The target is the electron transporter SCO1/SenC from Alsobacter metallidurans.

Target sequence: MLLLVSSGNPPQLQARAKLDPSFEAIDQNGRRVTERTFQGKPSAWFFGFTHCPDVCPTTLQQLTTSLDQLGEDAKKLTVVFVTVDPERDTPAILKEYMESFHPSIVALSPSAKDLNAIVKGFAAYYAKVPQTEGYTMEHSSLVILRAADGTFAGTIDQHEQAETARAKLQRLGRG

Starting minibinder sequence: DDLEKEFKKAIKKFPEYKEELEDFYKLIFNQKGWKKQKKKIKQIIKYLKNGDVEKAFELANEVIEEQ

Here is the predicted structure of the unmutated complex.
């Protein structure tokens, strides 16, 4: 019988929410990926689009800075940018857009059906918002963290302190 | 929204779980579909108010999965 009692520690969750939607998408290099591409390795997921004027490039730059600070630990996780506007954000457009950010970030352009599956599976959202000319997209501003076993592992929001964001990504990668 | 504010207030009672509870709060209310689960969210808040943190975590994970 174990005599170790950890009365001061938080209880360990017996089950954690699964963030494991089934999907297909095309990455910025024109390669087909599925949910299996990301299984077995922790990942961080951000939903945005290239026509987003501020929050998306700011978040991607924060992620880039964090990945640079992680050094070799950056290889222990995958950061994924999913466009919520695949109609305008083709794989080629995403490839050009991602040149300003960390080269390891994977950018995905799914079909509308697959986008809805991904968004639902990660408990995120998006909506097309008409404007006088064209449209913009409302979307989740969170970076959603997924452990190697596919379970919810935390969040990073745009107001997170840089030290906390880096520490969350380091813990996510070391599992 | 009043339910969102109640949730945020309830998690502040547990500084030892601050990071985990804040992550649940942010993810649950980040999605537009949370209003379909108001009954469960009210129950999470009740568990937190009663000190039943394990039940609160379990139900919060259920809410996240049932998008």

Every structure and every change in binding described here is computed, not measured.

Is the binder mutant Lys32→Ala + Glu65→Asn predicted to hold the target more tightly than the starting design? No, its grip seems to loosen. Ala32 still touches the target's Tyr125 but cannot keep lysine's salt bridge to Glu138. Asn65, like the glutamate before it, rests against the target's Ala17 and hydrogen-bonds to the backbone of Lys18. Either mutation could be responsible. The starting design remains the template, meaning the best design so far, from which each mutant is made.

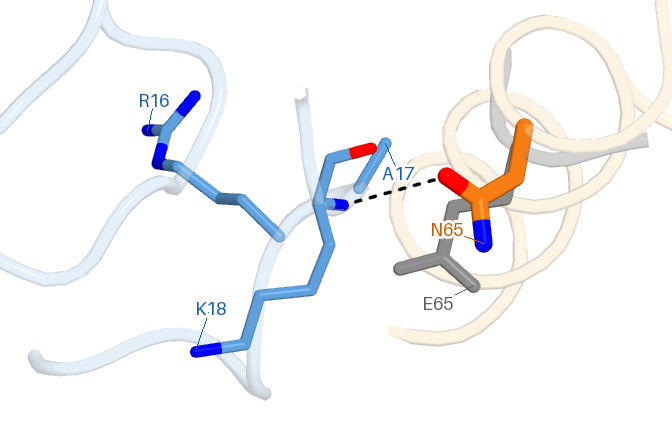
Glu65→Asn beside target Arg16, Ala17 and Lys18, with the old side chain gray, the new one orange and the target's residues blue. In every panel, a dashed line is a polar contact in that particular model; a bond that most other predictions lack is treated as absent in the text.

Is Asn61→Phe + Gln67→Phe expected to bind less or more avidly than the template? Far less avidly. In the template, Asn61 lies against the target's Arg16 and Ala17 and hydrogen-bonds to the Ala17 backbone, while the binder's Gln67 touches target Lys120 and Ala123. The mutant cannot be placed reliably on the target. Phenylalanine adds bulk and removes side-chain hydrogen bonding, which could matter at either site.

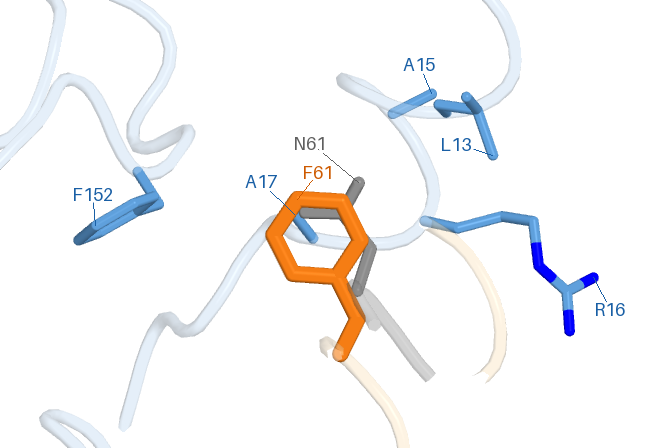
Asn61→Phe among target Leu13, Ala15, Arg16, Ala17 and Phe152.

Is Asn61→Lys predicted to improve on the template? No, it is a large step backward. No dependable bound structure emerges, this time with position 61 changed alone. Asparagine's short amide probably suits the target's backbone at Ala17 in a way that a long, charged lysine cannot, especially beside the target's positive Arg16.

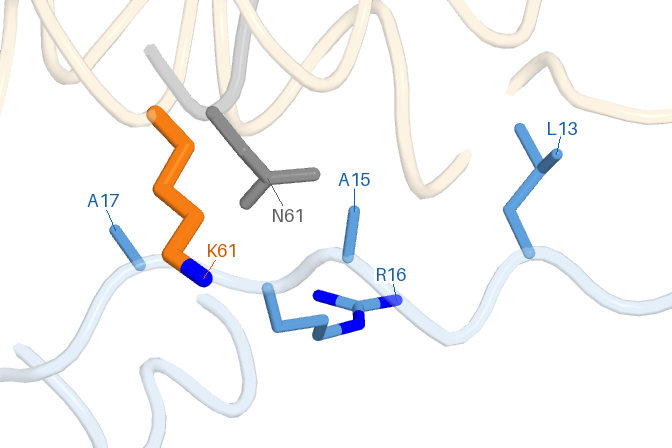
Asn61→Lys with target Leu13, Ala15, Arg16 and Ala17.

If Tyr17→Phe were built, would it beat the template at binding? Probably not; it is predicted to fall far short. Tyr17 sits in a binder loop against the target's Pro10 and Pro11. Phenylalanine keeps the ring and drops only the hydroxyl, yet the binding arrangement becomes uncertain. That suggests the hydroxyl matters, though the contacts do not show why.

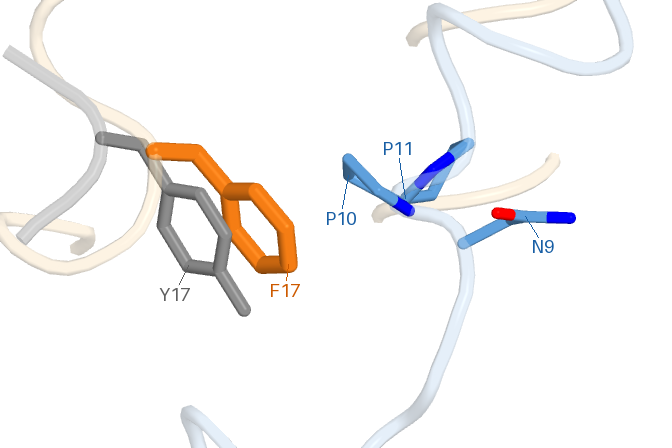
Tyr17→Phe near target Asn9, Pro10 and Pro11.

What does Ile64→Tyr do to the binder's predicted affinity? It lowers it sharply. Ile64, on the binder's fourth helix, nestles against the target's Ala17 and Phe152, and with tyrosine there the complex has no convincing model. A likely reason is that this nonpolar spot has too little room for a large ring with a polar tip.

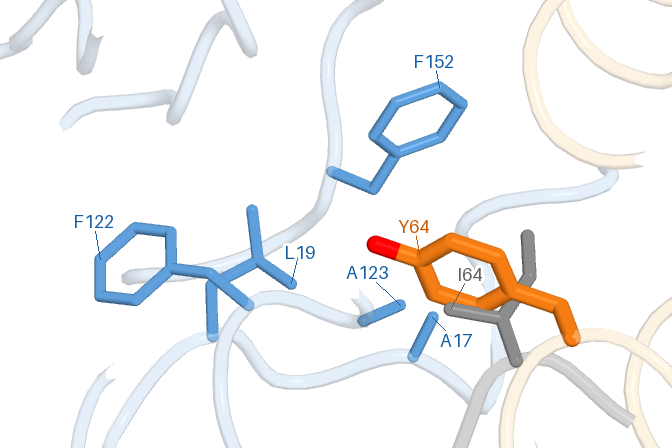
Ile64→Tyr among target Ala17, Leu19, Phe122, Ala123 and Phe152.

Does Asp23→Glu + Ile64→Val hold on to the target more tightly? Seemingly not; its modelled grip loosens greatly. Asp23, on the binder's second helix, lies against the target's Phe152, Gly154 and Thr155, hydrogen-bonds to both the backbone and side chain of Thr155, and forms a salt bridge with Lys168. The mutant's position is unresolved. Glutamate may overreach this network, or valine may underfill the space at position 64, but the two effects cannot be separated.

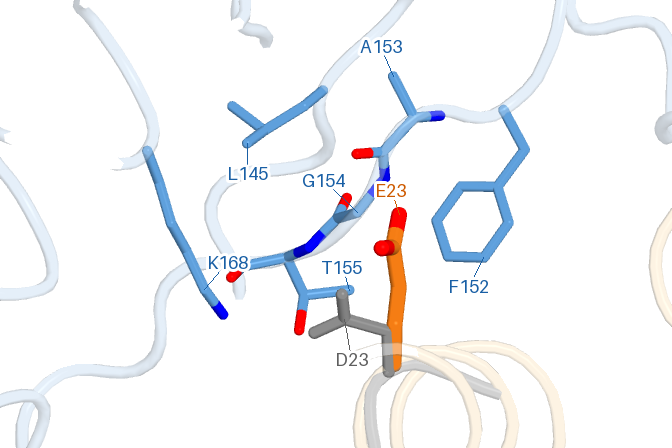
Asp23→Glu, overlaid on the template's pose, with target Phe152, Gly154, Thr155 and Lys168.

Does Tyr17→Phe + Asp23→Glu bind less or more avidly than the template? Much less avidly, by prediction. No trustworthy complex shows what becomes of the template's contacts with target Pro10, Pro11, Thr155 and Lys168. Since Tyr17→Phe is very damaging alone, this pair says little about glutamate at position 23.

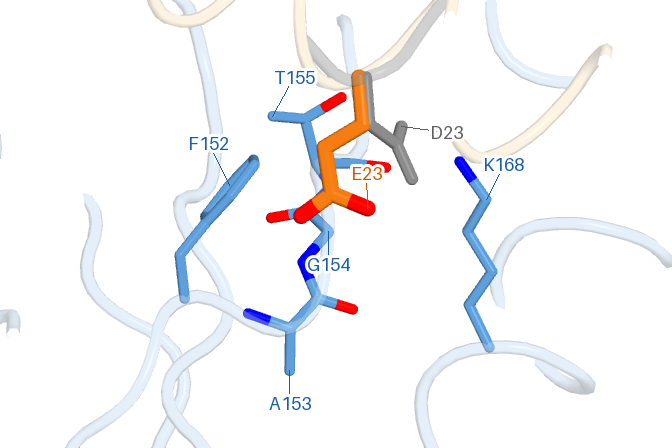
Asp23→Glu, superimposed on the template's pose, beside target Phe152 through Thr155 and Lys168.

Is Glu65→Met a predicted improvement on the template? No, it is a step backward. Methionine keeps the contact with the target's Ala17 but loses the hydrogen bond to the Lys18 backbone. The binder also shifts: its Gln31 moves from target Ala123 to Tyr125, and its Lys32 parts from target Tyr125 and Glu138. A polar group at position 65 may therefore help keep the whole binder aligned.

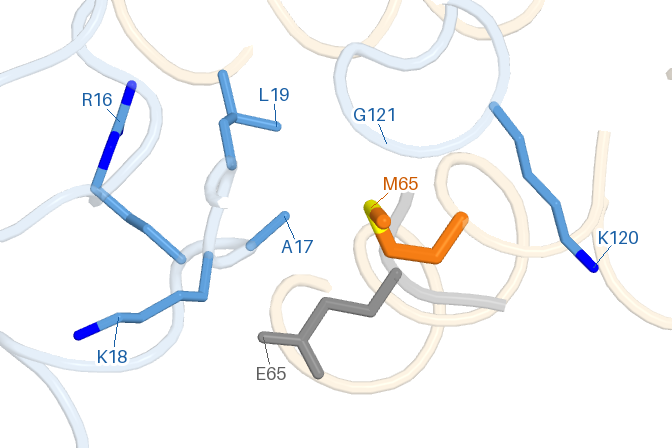
Glu65→Met with target Arg16 through Leu19, Lys120 and Gly121.

Would Asp23→Tyr + Glu65→Arg, once built, outdo the template at binding? Probably not; it is expected to trail by a wide margin. The mutations replace acids that hydrogen-bond to the target's Thr155 and Lys18, and no clear binding mode remains. Tyrosine cannot form the salt bridge to target Lys168, and arginine brings positive charge near target Arg16 and Lys18. Either could contribute.

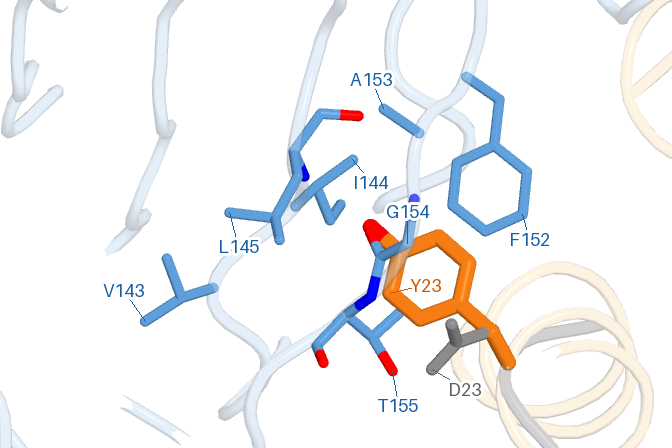
Asp23→Tyr, laid onto the template's pose, with target Ile144, Phe152, Gly154 and Thr155.

How does Glu19→Lys affect computed affinity for the target? It lowers it steeply. Glu19, on the binder's second helix, touches the target's Lys168 and forms a salt bridge with Arg171. Reversing its charge presumably turns attraction to this basic patch into repulsion, although the mutant's placement is too uncertain to show it.

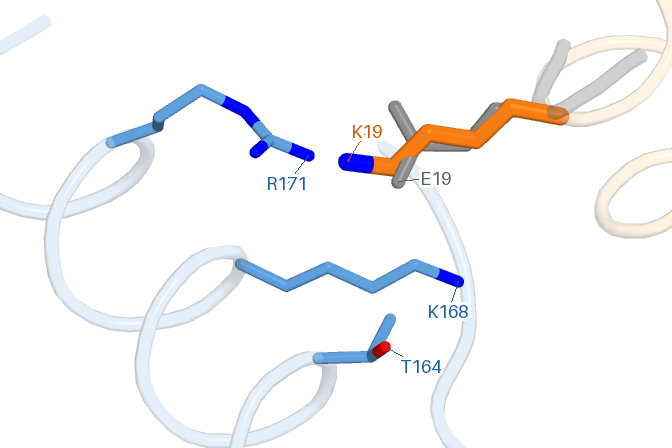
Glu19→Lys, overlaid on the template's pose, near target Thr164, Lys168 and Arg171.

Does Ile64→Thr grip the target more firmly? Seemingly not; its predicted hold weakens. Threonine still reaches the target's Ala17 but no longer Phe152, and the binder's Gln67 loses touch with target Ala123. Threonine is branched like isoleucine but smaller and polar. Together with the tyrosine mutant, this suggests that position 64 prefers a medium-sized, nonpolar side chain.

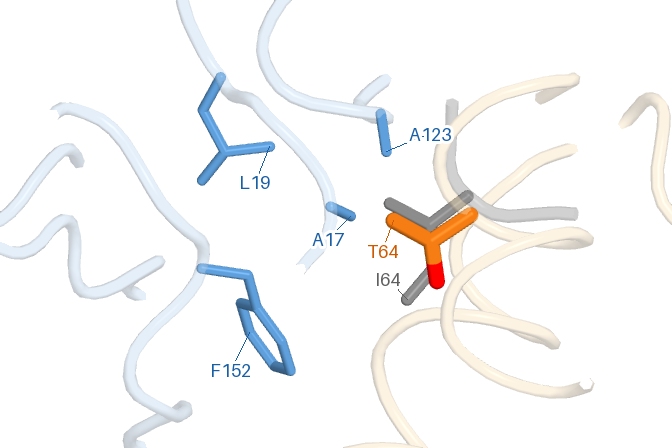
Ile64→Thr among target Ala17, Leu19, Ala123 and Phe152.

Is Leu27→Lys + Glu65→Leu modelled as binding less or more avidly than the template? Far less avidly. Leu27, on the binder's second helix, covers a nonpolar patch formed by the target's Ala123, Ile144 and Phe152. Lysine would put a charge there, while leucine at position 65 has no polar group to offer the backbone of target Lys18. Both changes are plausibly costly, but they come together, and where the mutant sits is unclear.

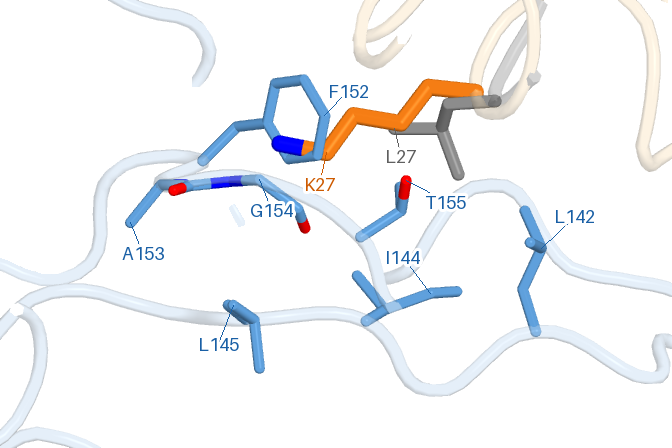
Leu27→Lys, superimposed on the template's pose, with target Leu142, Ile144, Phe152 and Thr155.

Would Glu58→Ile count as a predicted improvement on the template? No, it is a setback. Neither side chain makes a lasting contact with the target, so the contacts do not explain the loss. An indirect effect on the binder's fourth helix, where this position sits, or on its overall charge is possible.

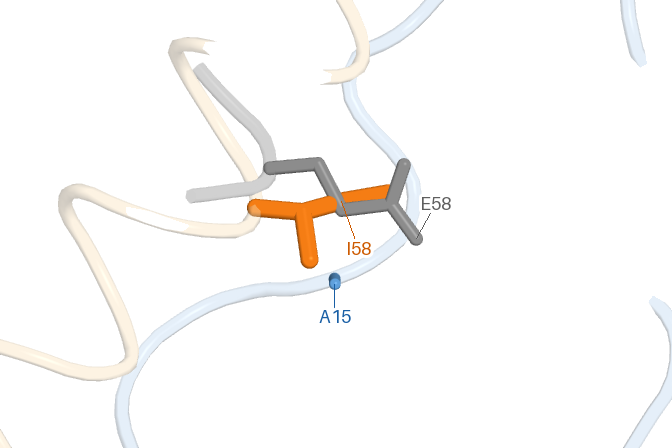
Glu58→Ile near target Ala15.

Assuming Gln67→Asp were made, would it bind better than the template? Probably not; it is predicted to fall short. At the very end of the binder, the shorter aspartate still touches the target's Lys120 but loses Ala123, and its new charge yields no salt bridge with that lysine. Elsewhere, the binder's Lys32 loses its bridge to target Glu138. Glutamine's longer reach may suit this spot better.

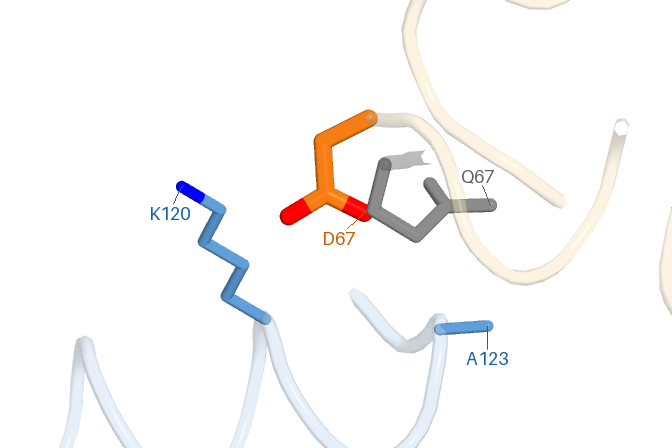
Gln67→Asp beside target Lys120 and Ala123.

What does Lys32→Arg do to the expected affinity? Nothing meaningful; it holds steady, and the template is kept. From the binder's third helix, arginine leans on the target's Tyr125 as lysine does, but lacks the salt bridge to Glu138. That bridge therefore looks dispensable, at least with arginine here, and its loss alone may not explain the earlier setbacks in which it disappears.

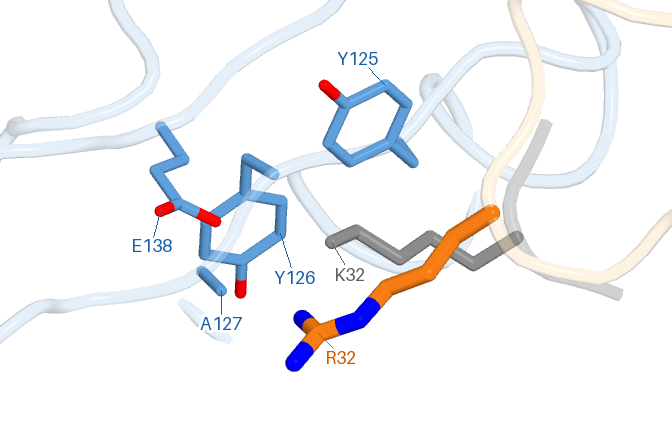
Lys32→Arg with target Tyr125, Tyr126, Ala127 and Glu138.

Does Asp23→Ser cling to the target more tightly? Seemingly not; its computed grip loosens. Serine keeps only the contact with target Phe152, giving up Gly154, the hydrogen bonds to Thr155 and the salt bridge to Lys168. The binder's Glu19 and Lys26 also stop resting against target Lys168 and Asp157, respectively. New contacts, from binder Phe24 and Asn61 to target Ala15 and from binder Glu54 to target Leu13, do not compensate. Aspartate's charge and reach probably hold this polar network together.

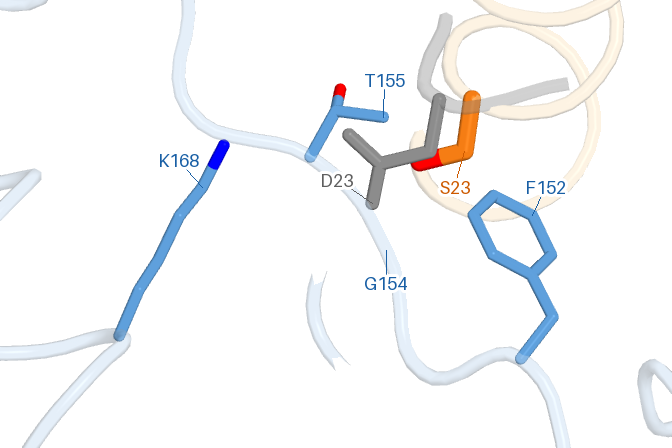
Asp23→Ser among target Phe152, Gly154, Thr155 and Lys168.

Is Phe24→Tyr + Lys26→Arg expected to bind less or more avidly than the template? More avidly, and this mutant becomes the new template. Both positions lie on the binder's second helix. Tyr24 touches the target's Phe152 just as phenylalanine does. Arg26 keeps lysine's contacts with target Leu142 and Asp157 and its salt bridges to Asp157 and Glu160, and it also meets Thr155 and hydrogen-bonds to it. Arginine's broad tip can serve several partners at once, which may outweigh its closeness to the target's positive Lys168. The visible gains are at position 26, but neither mutation is tested alone, so the credit belongs to the pair.

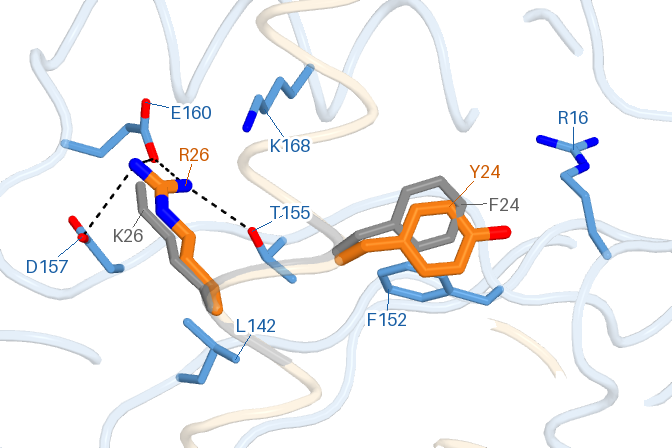
Phe24→Tyr + Lys26→Arg with target Arg16, Leu142, Phe152, Thr155, Asp157, Glu160 and Lys168.

Is Asn30→Glu predicted to improve on this template? Yes, it is an improvement, and the mutation is carried forward. Asn30, on the binder's second helix, touches the target's Ser140 and Leu142 and hydrogen-bonds to Ser140. Glutamate stays against both, reaches target Tyr125, and trades that hydrogen bond for bonds to the Ser141 side chain and the backbone of Ser141 and Leu142. Its extra length probably lets the carboxylate reach backbone NH groups in this target loop. Nearby, the binder's Gln31 gains a hydrogen bond to the backbone of target Ala124 and a contact with Tyr125, which the binder's Lys32 no longer touches.

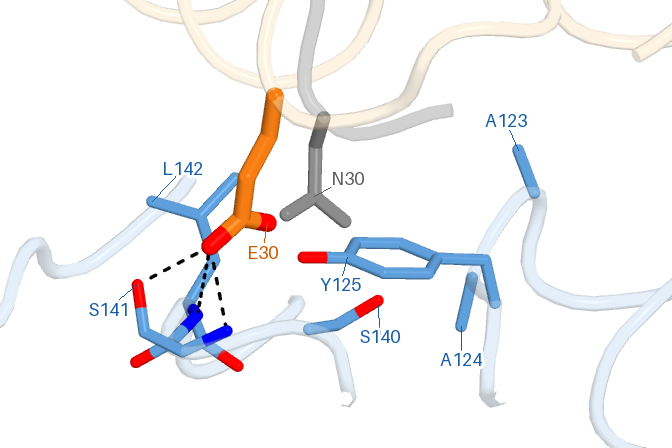
Asn30→Glu beside target Ala123 through Tyr125 and Ser140 through Leu142.

The best design overall carries Phe24→Tyr + Lys26→Arg + Asn30→Glu. It is predicted to bind far better than the starting design, and its interface is modelled with confidence.

Final minibinder sequence: DDLEKEFKKAIKKFPEYKEELEDYYRLIFEQKGWKKQKKKIKQIIKYLKNGDVEKAFELANEVIEEQ

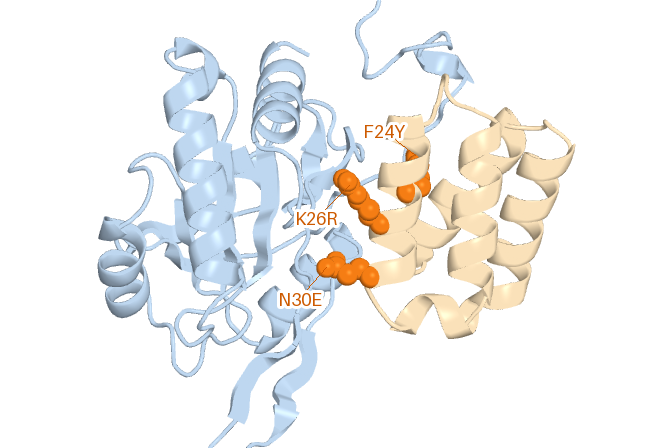
The whole final complex, with the target pale blue, the binder pale orange and the side chains that differ from the start as orange spheres.

Against this target, the predictions favor a binder whose second helix matches charged and nonpolar patches in turn. They favor an acid at position 19 for the target's Arg171, and aspartate at 23 for target Thr155 and Lys168. Tyrosine at 24 and leucine at 27 cover target Phe152, with the leucine also reaching Ala123 and Ile144. Arginine at 26, favored together with Tyr24, pairs with target Asp157 and Glu160, and glutamate at 30 bonds to the target's loop at Ser141 and Leu142. On the fourth helix, the preference is for asparagine at 61 and glutamate at 65, which hydrogen-bond to the target's backbone around Ala17, with a nonpolar isoleucine between them at 64.

Position 32 tolerates either lysine or arginine. The predictions disfavor lysine at 19 or 61, serine at 23, a bulky or polar side chain at 64, methionine at 65 and aspartate at 67. They also favor keeping the binder's Tyr17 hydroxyl and its Glu58, although the contacts explain neither preference.